# Side-chain swaps in a minibinder against a bacterial cupin

The starting design is a 63-residue minibinder that lays its second and third helices across the strands and neighbouring loops of a bacterial Cupin 2 conserved barrel domain protein. All structures and binding effects here are computed, so however reasonable they look, none has been measured.

Target: MQIFHGREKSAKSESRGPTFTGQVWADPVMPSTGGVMINNVFFTPGARTFWHAHAQGQILQVTAGKGWICVAGQQAQPIRAGDTVWIPADERHWHGAAADSYLIHTAISLGKTDWQDEVVEADYAGATA

Starting binder: MKFPFLETLSPEQRKLAELVAKTARDQGLPDEEKEILADFVYYKIFGGADGFTFEEFLDFVRQ

Modelled complex:
């Protein structure tokens, strides 16, 4: 059993770069431990992940704002504060903020993350139209 | 309404602060979600900025 005590309230989040589009910050909650990683993630309007999958799945719990979850081959579906998303193992997806809203969610990632291609603006706009 | 702390922010911080307040208003976010948004920005992005309080920032976001 391990306890991960809360960070200082003013401990800055980490700006996310090579696997995100737009401005994104992650506030670490739990580093990878037994294959589980937990972050609180802040997306500015239009910001999103690249395409990716998690070997054991992912849970998103939306705490504020509005955004999108998009599974490969499907239309993006809206998510908003109060929603919980379960993404099954190896399901290729992206998620992020709506074009006109911020999004804050907790992400609980299970197993290895397989980061793939960027969701370019045309694909984001087409999937969320 | 006047918020003097905006003049103490870097151009990038001010742009984010103004966009956050505008977005929260335009989306009609409840006061509770505005507080969550303001809390993240003030503490986790601005680092609990010296020179103005969370309450001042929250008032700005909620207007």
């Amino acid at each position: 059993m391990q306890i991960f005590h809360g960070r200082e309230k003013s401990a800055k989040s980490e700006s996310r770069g090579p696997t995100f589009t737009g401005q994104v910050w992650a506030d670490p909650v739990m580093p990878s431990t037994g294959g589980v990683m937990i972050n609180n993630v802040f997306f500015t309007p239009g910001a999103r992940t690249f395409w990716h999958a998690h070997a054991q799945g992912q849970i998103l719990q939306v705490t504020a704002g509005k955004g999108w979850i998009c599974v490969a081959g499907q239309q993006a579906q809206p998510i908003r504060a109060g929603d919980t998303v379960w993404i099954p193992a190896d399901e290729r997806h992206w998620h992020g903020a709506a074009a006109d809203s911020y999004l804050i969610h907790t992400a609980i990632s299970l197993g290895k993350t397989d980061w793939q291609d960027e969701v370019v603006e045309a694909d984001y706009a087409g999937a969320t139209a | 309404m006047k918020f003097p702390f905006l003049e103490t922010l870097s151009p990038e911080q001010r742009k984010l602060a103004e966009l956050v307040a505008k977005t929260a208003r335009d989306q009609g976010l409840p006061d509770e979600e505005k507080e969550i948004l303001a809390d993240f920005v003030y503490y986790k992005i601005f680092g609990g900025a010296d020179g103005f309080t969370f309450e001042e920032f929250l008032d700005f976001v909620r207007q």

Helix 2 runs past target Asp100, Ser101 and Tyr102. Helix 3 stretches from target Ala64, across Phe42, to Trp25, Asp27 and the loop spanning Arg7 to Ser13. Each mutant carries one swap in the binder and is compared with the parent sequence, meaning the best design up to that point.

## 1. Leu19Tyr

Leu19Tyr is predicted to bind more weakly. On helix 2, leucine rests against target Tyr102, whereas tyrosine meets Pro45 instead, and binder Glu33 loses its packing against target Ala64 and Ala81. The large ring may be hard to fit without disturbing other parts of the interface.

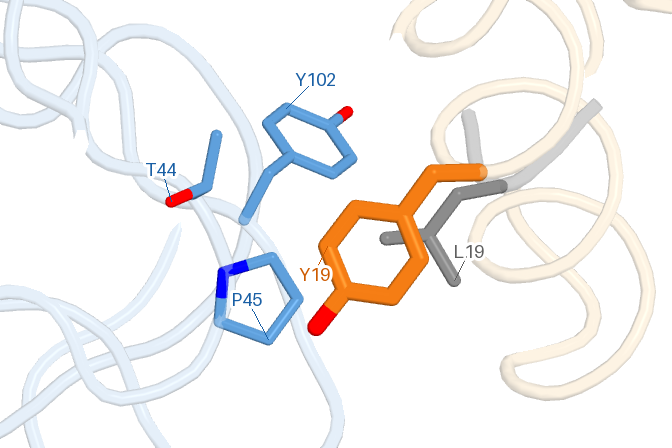
Leu19Tyr near target Thr44, Pro45 and Tyr102, with the old side chain gray, the new one orange and target residues blue. Only one of the repeated predictions is pictured each time, with dashes for its possible hydrogen bonds; a bond that most other predictions lack is treated as absent in the text.

## 2. Lys44Asn

Predicted affinity decreases sharply with Lys44Asn. The lysine, on helix 3, forms a salt bridge with target Asp27 and hydrogen bonds to the backbone of Glu8, Lys9 and Ala11, while its own backbone pairs with target Ser13. The mutant cannot be placed reliably on the target. Asparagine is neutral and probably too short to link that loop with Asp27.

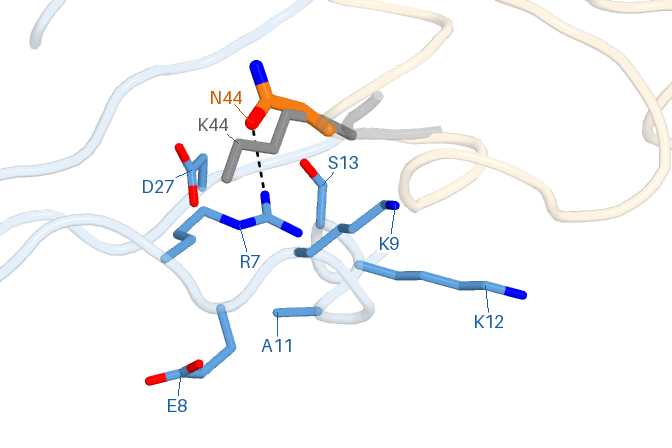
Lys44Asn with target Asp27 and the loop around Glu8, Lys9 and Ser13.

## 3. Glu33Lys

The predicted effect of Glu33Lys is strongly negative. Early in helix 3, glutamate sits against target Ala64 and Ala81 and hydrogen bonds to the backbone of Gly65. With lysine, no dependable binding arrangement emerges. A carboxylate can accept a hydrogen bond from a backbone NH and a lysine side chain cannot, which may explain the loss.

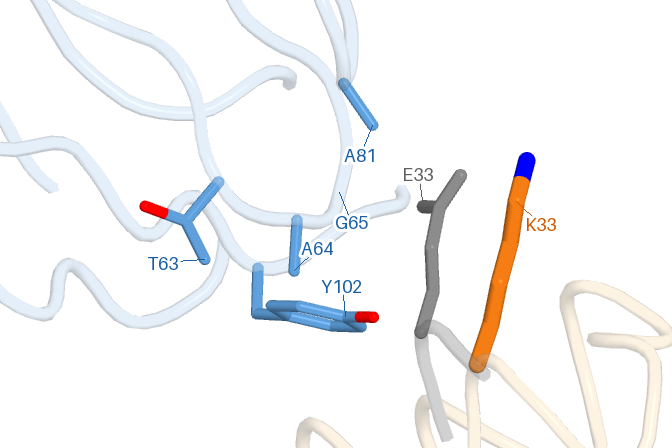
Glu33Lys beside target Ala64, Gly65 and Ala81.

## 4. Ile45Trp

Ile45Trp underperforms badly in silico. Isoleucine nestles against target Trp25 and Phe42 from the far end of helix 3, while the mutant's position on the target is uncertain. Aromatic neighbours might seem to invite another ring, but the indole is probably too bulky for this space.

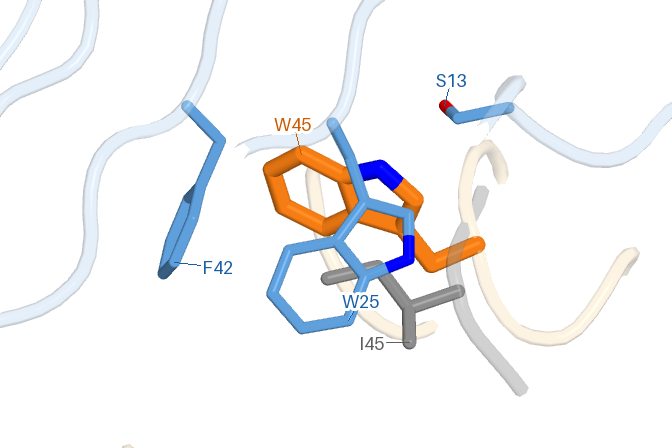
Ile45Trp with target Ser13, Trp25 and Phe42.

## 5. Lys44Arg

With Lys44Arg, predicted affinity decreases. Arginine keeps the salt bridge to target Asp27 and the bonds to the loop backbone, and adds packing against Lys9, but a hydrogen bond from its backbone to target Ser13 disappears. Both residues sit near the like charge of target Arg7. Charge alone seems insufficient, and the broad guanidinium may fit less neatly than lysine's compact tip.

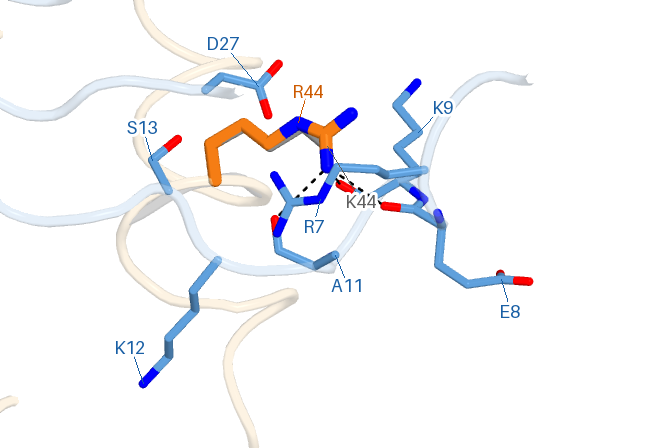
Lys44Arg among target Arg7, Lys9, Ser13 and Asp27.

## 6. Asp39Trp

The Asp39Trp mutant is predicted to bind more weakly. Aspartate on helix 3 forms a salt bridge with target Lys9, which tryptophan only grazes. Binder Leu19 gains contact with target Thr44, but packing against target Ser10, Ser13 and Ala81 is lost elsewhere. The swap appears to give up a useful charge pair for a ring with little to rest on.

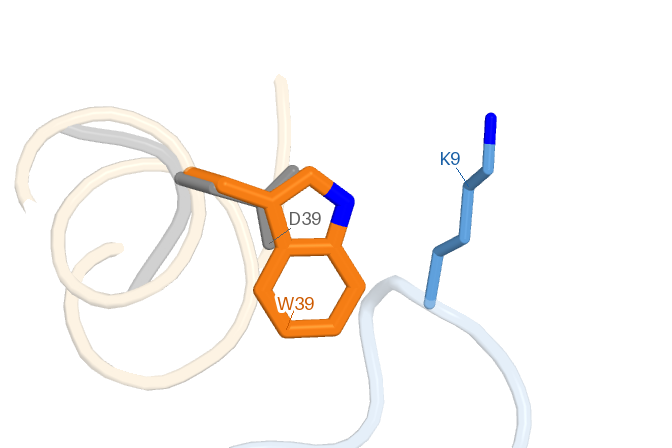
Asp39Trp next to target Lys9.

## 7. Phe40Thr

Phe40Thr has a large negative predicted effect. From the middle of helix 3, phenylalanine reaches target Ser13, Asp27, Phe42 and Ile104, whereas threonine reaches only Phe42 and Ile104. Binder Gln27 also loses hydrogen bonds to target Lys66 and Asp100. The ring likely fills a central space and helps seat both helices.

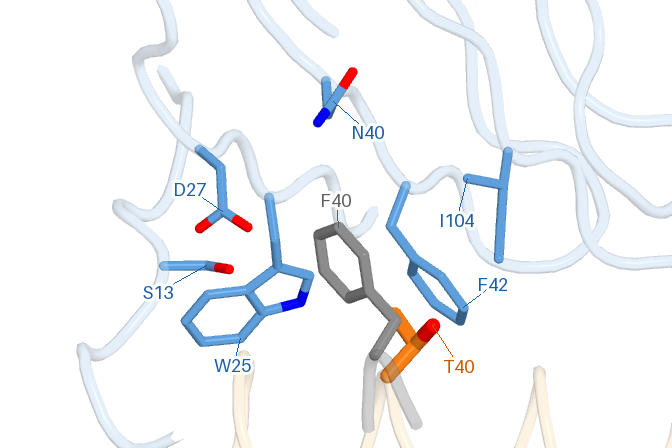
Phe40Thr with target Ser13, Asp27, Phe42 and Ile104.

## 8. Leu19Gln

Leu19Gln is predicted to bind more tightly and replaces the starting design as the parent sequence. Glutamine only brushes target Tyr102, where leucine packed, and binder Leu37 also loses touch with that ring. Meanwhile, binder Leu29 gains contact with target Gly65, and binder Phe40 with target Trp25. Glutamine's own contacts do not explain the gain, though a flexible polar residue may let the binder settle more comfortably.

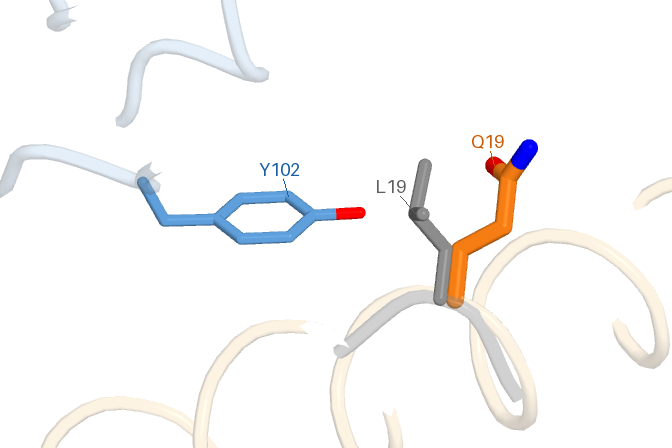
Leu19Gln beside target Tyr102.

## 9. Ile45Met

Predicted affinity decreases steeply when Ile45Met is added to the new parent sequence. Methionine touches target Trp25 and Phe42 just as isoleucine does, and binder Tyr43 loses contact with target Ser10. That hardly accounts for so large a drop. Taken with the tryptophan result, it suggests a preference for a compact, branched side chain.

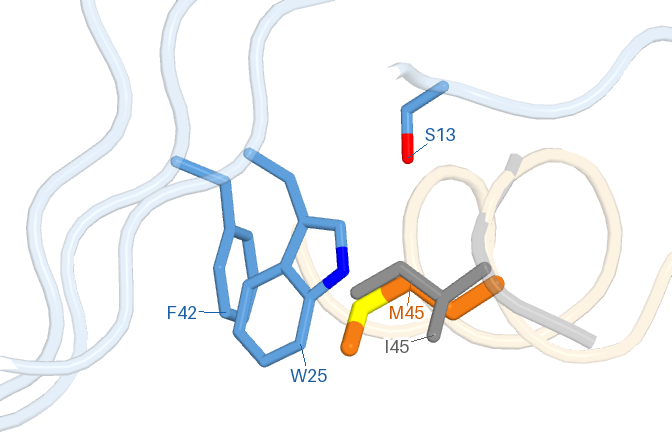
Ile45Met alongside target Ser13, Trp25 and Phe42.

## 10. Glu33Lys

Glu33Lys, now in the Leu19Gln background, again underperforms by a wide margin in silico. The parent's glutamate still contacts target Ala64, Gly65 and Ala81, and the mutant again yields no trustworthy complex. The charge reversal seems poorly tolerated with either residue at binder position 19.

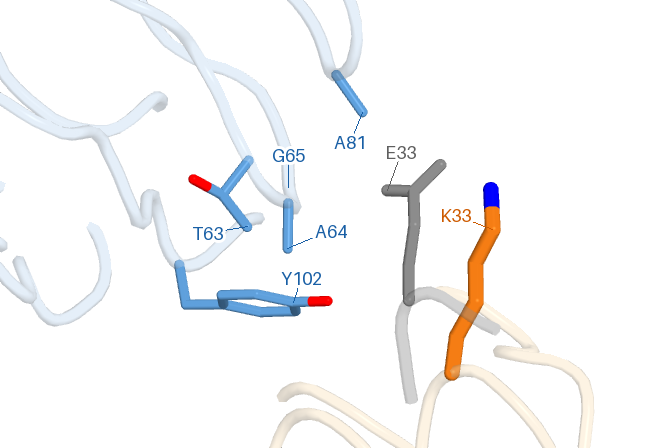
Glu33Lys with target Thr63, Ala64, Gly65 and Ala81.

## 11. Lys44Gln

Lys44Gln is predicted to bind far more weakly. Glutamine still touches target Asp27 and bonds to Ser13 through its backbone, but the salt bridge and the bonds to the target's loop backbone are gone. Helix 2 contacts also rearrange, with binder Leu16 and Val20 leaving target Tyr102. Both neutral replacements fare much worse than their parents, while arginine costs less, so positive charge probably matters most here and shape next.

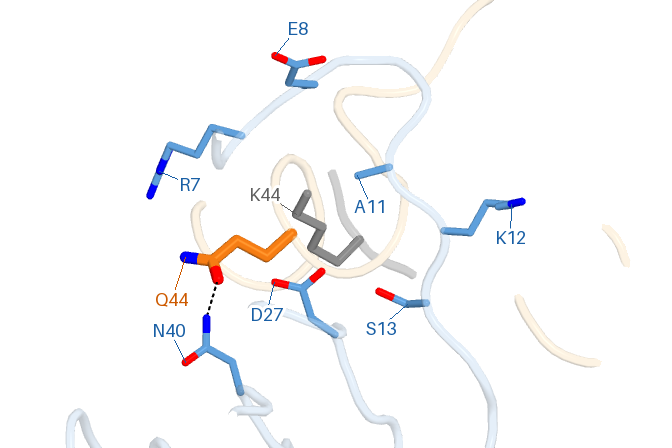
Lys44Gln near target Glu8, Ser13, Asp27 and Asn40.

## 12. Tyr43Phe

Tyr43Phe leaves predicted affinity essentially unchanged, and the parent sequence keeps its tyrosine. Either ring on helix 3 lies against target Lys9 and Ser10, suggesting that the ring does the work and the hydroxyl adds little.

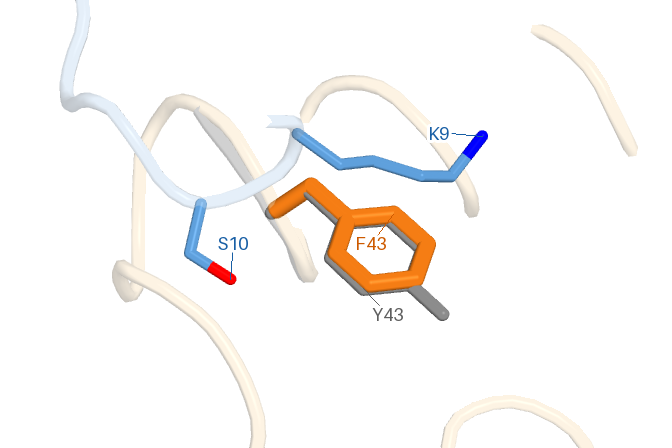
Tyr43Phe against target Lys9 and Ser10.

## 13. Gln19Val

For Gln19Val, the predicted effect is severely negative. Valine meets target Thr44 in place of glutamine's light touch on Tyr102, and the whole binder shifts. Binder Glu12 and Leu16 now reach target Trp25, and binder Lys15 reaches target Gln23, while helix 2 gives up contacts with target Ser101 and Tyr102. Valine branches close to the backbone and is a poorer helix former than glutamine or leucine, which may alter how this helix sits.

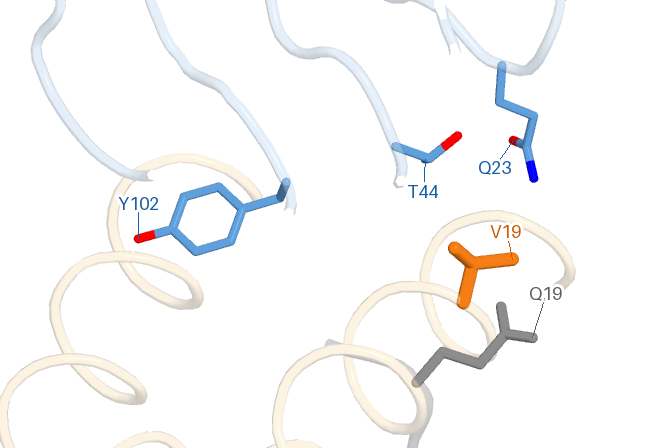
Gln19Val with target Gln23, Thr44 and Tyr102.

## 14. Leu29Phe

Leu29Phe outperforms in silico, making Leu19Gln+Leu29Phe the parent sequence. From the loop between helices 2 and 3, both side chains lean on target Gly65. Binder Leu37 regains target Tyr102, although binder Gln27 loses its hydrogen bonds to target Asp100 and its packing against Ser101. Glycine leaves the backbone exposed, and a flat ring may cover it better, but the contacts alone do not settle the reason.

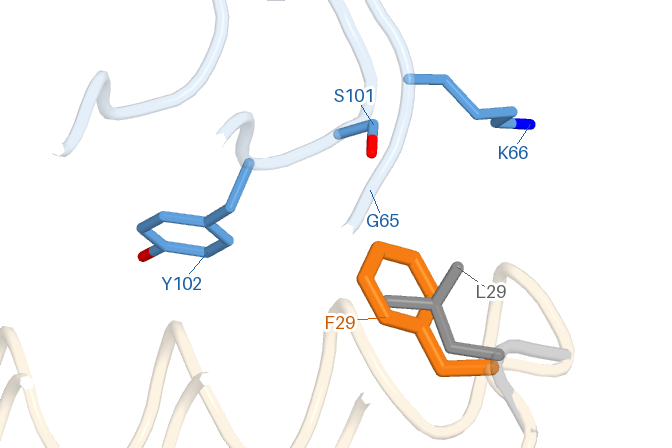
Leu29Phe beside target Gly65, Lys66, Ser101 and Tyr102.

## 15. Leu37Ala

Predicted affinity increases with Leu37Ala, and the swap joins the parent sequence. Leucine on helix 3 touches target Phe42, Tyr102 and Ile104, while alanine keeps only Tyr102. Binder Gln27 recovers its hydrogen bonds to target Asp100 and binder Gln19 reaches target Pro45, although binder Phe40 loses target Ser13 and Trp25. Alanine suits helices, and trimming the side chain may relieve crowding enough for helix 2 to sit better.

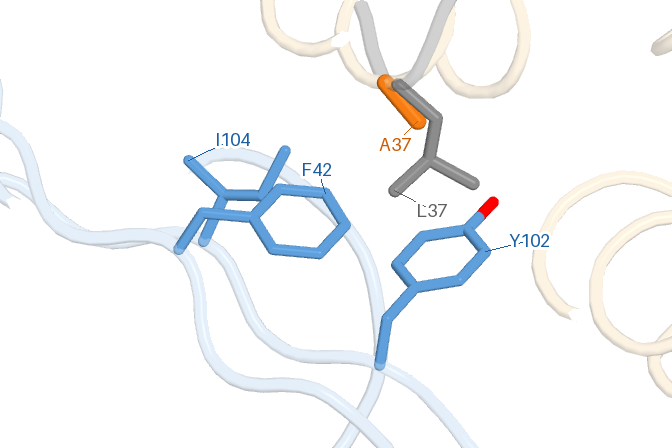
Leu37Ala facing target Phe42, Tyr102 and Ile104.

## 16. Leu16Lys

Leu16Lys underperforms in silico and is not kept. Both side chains contact target Trp25 from helix 2, but in the mutant binder Val20 leaves target Tyr102, and binder Lys44 loses its bond to the backbone of target Lys9. Lysine's charged, flexible chain is probably a poorer partner for the indole than leucine is.

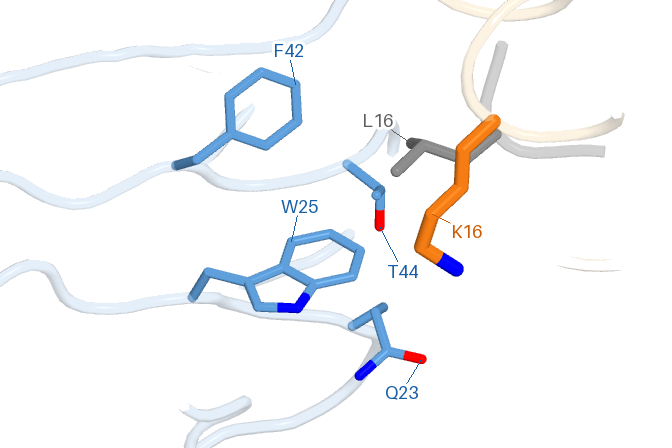
Leu16Lys near target Gln23, Trp25, Phe42 and Thr44.

## What this target wants from a binder

The best design in the series is Leu19Gln+Leu29Phe+Leu37Ala. It is predicted to bind far more tightly than the start, and its interface is modelled with confidence.

Final binder: MKFPFLETLSPEQRKLAEQVAKTARDQGFPDEEKEIAADFVYYKIFGGADGFTFEEFLDFVRQ

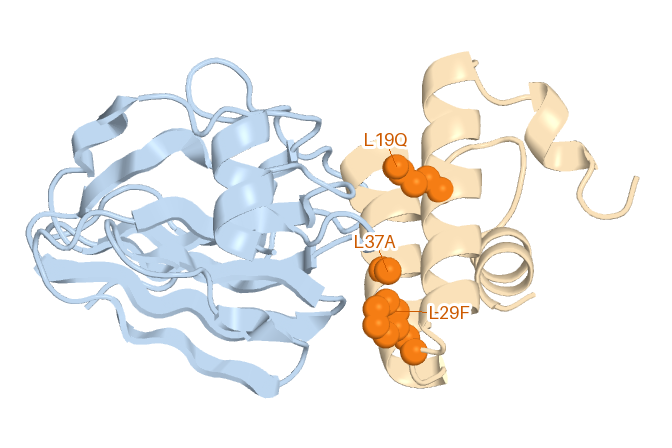
The whole final complex, with the target pale blue, the binder pale orange and side chains that differ from the start shown as orange spheres.

The predictions favor an interface carried by helix 3. Binder position 40 prefers an aromatic ring over target Phe42 and Ile104, and position 45 a compact isoleucine against target Trp25 and Phe42. Charged residues flank this core: binder Lys44 links target Asp27 to the nearby loop, binder Asp39 pairs with target Lys9, and binder Glu33 bonds to the backbone of target Gly65. Tyrosine and phenylalanine serve about equally at position 43.

Around those anchors, the predictions favor phenylalanine at binder position 29, a small alanine at 37, glutamine at 19 and leucine at 16. They disfavor replacing Lys44, especially with a neutral residue, reversing the charge at 33, shrinking Phe40 to threonine, and placing tryptophan or methionine at 45. Tyrosine or valine at 19, tryptophan at 39 and lysine at 16 also lower predicted affinity. At positions 19 and 37, the favored swaps give up direct contact, so each side chain is best judged by how the whole binder is predicted to sit.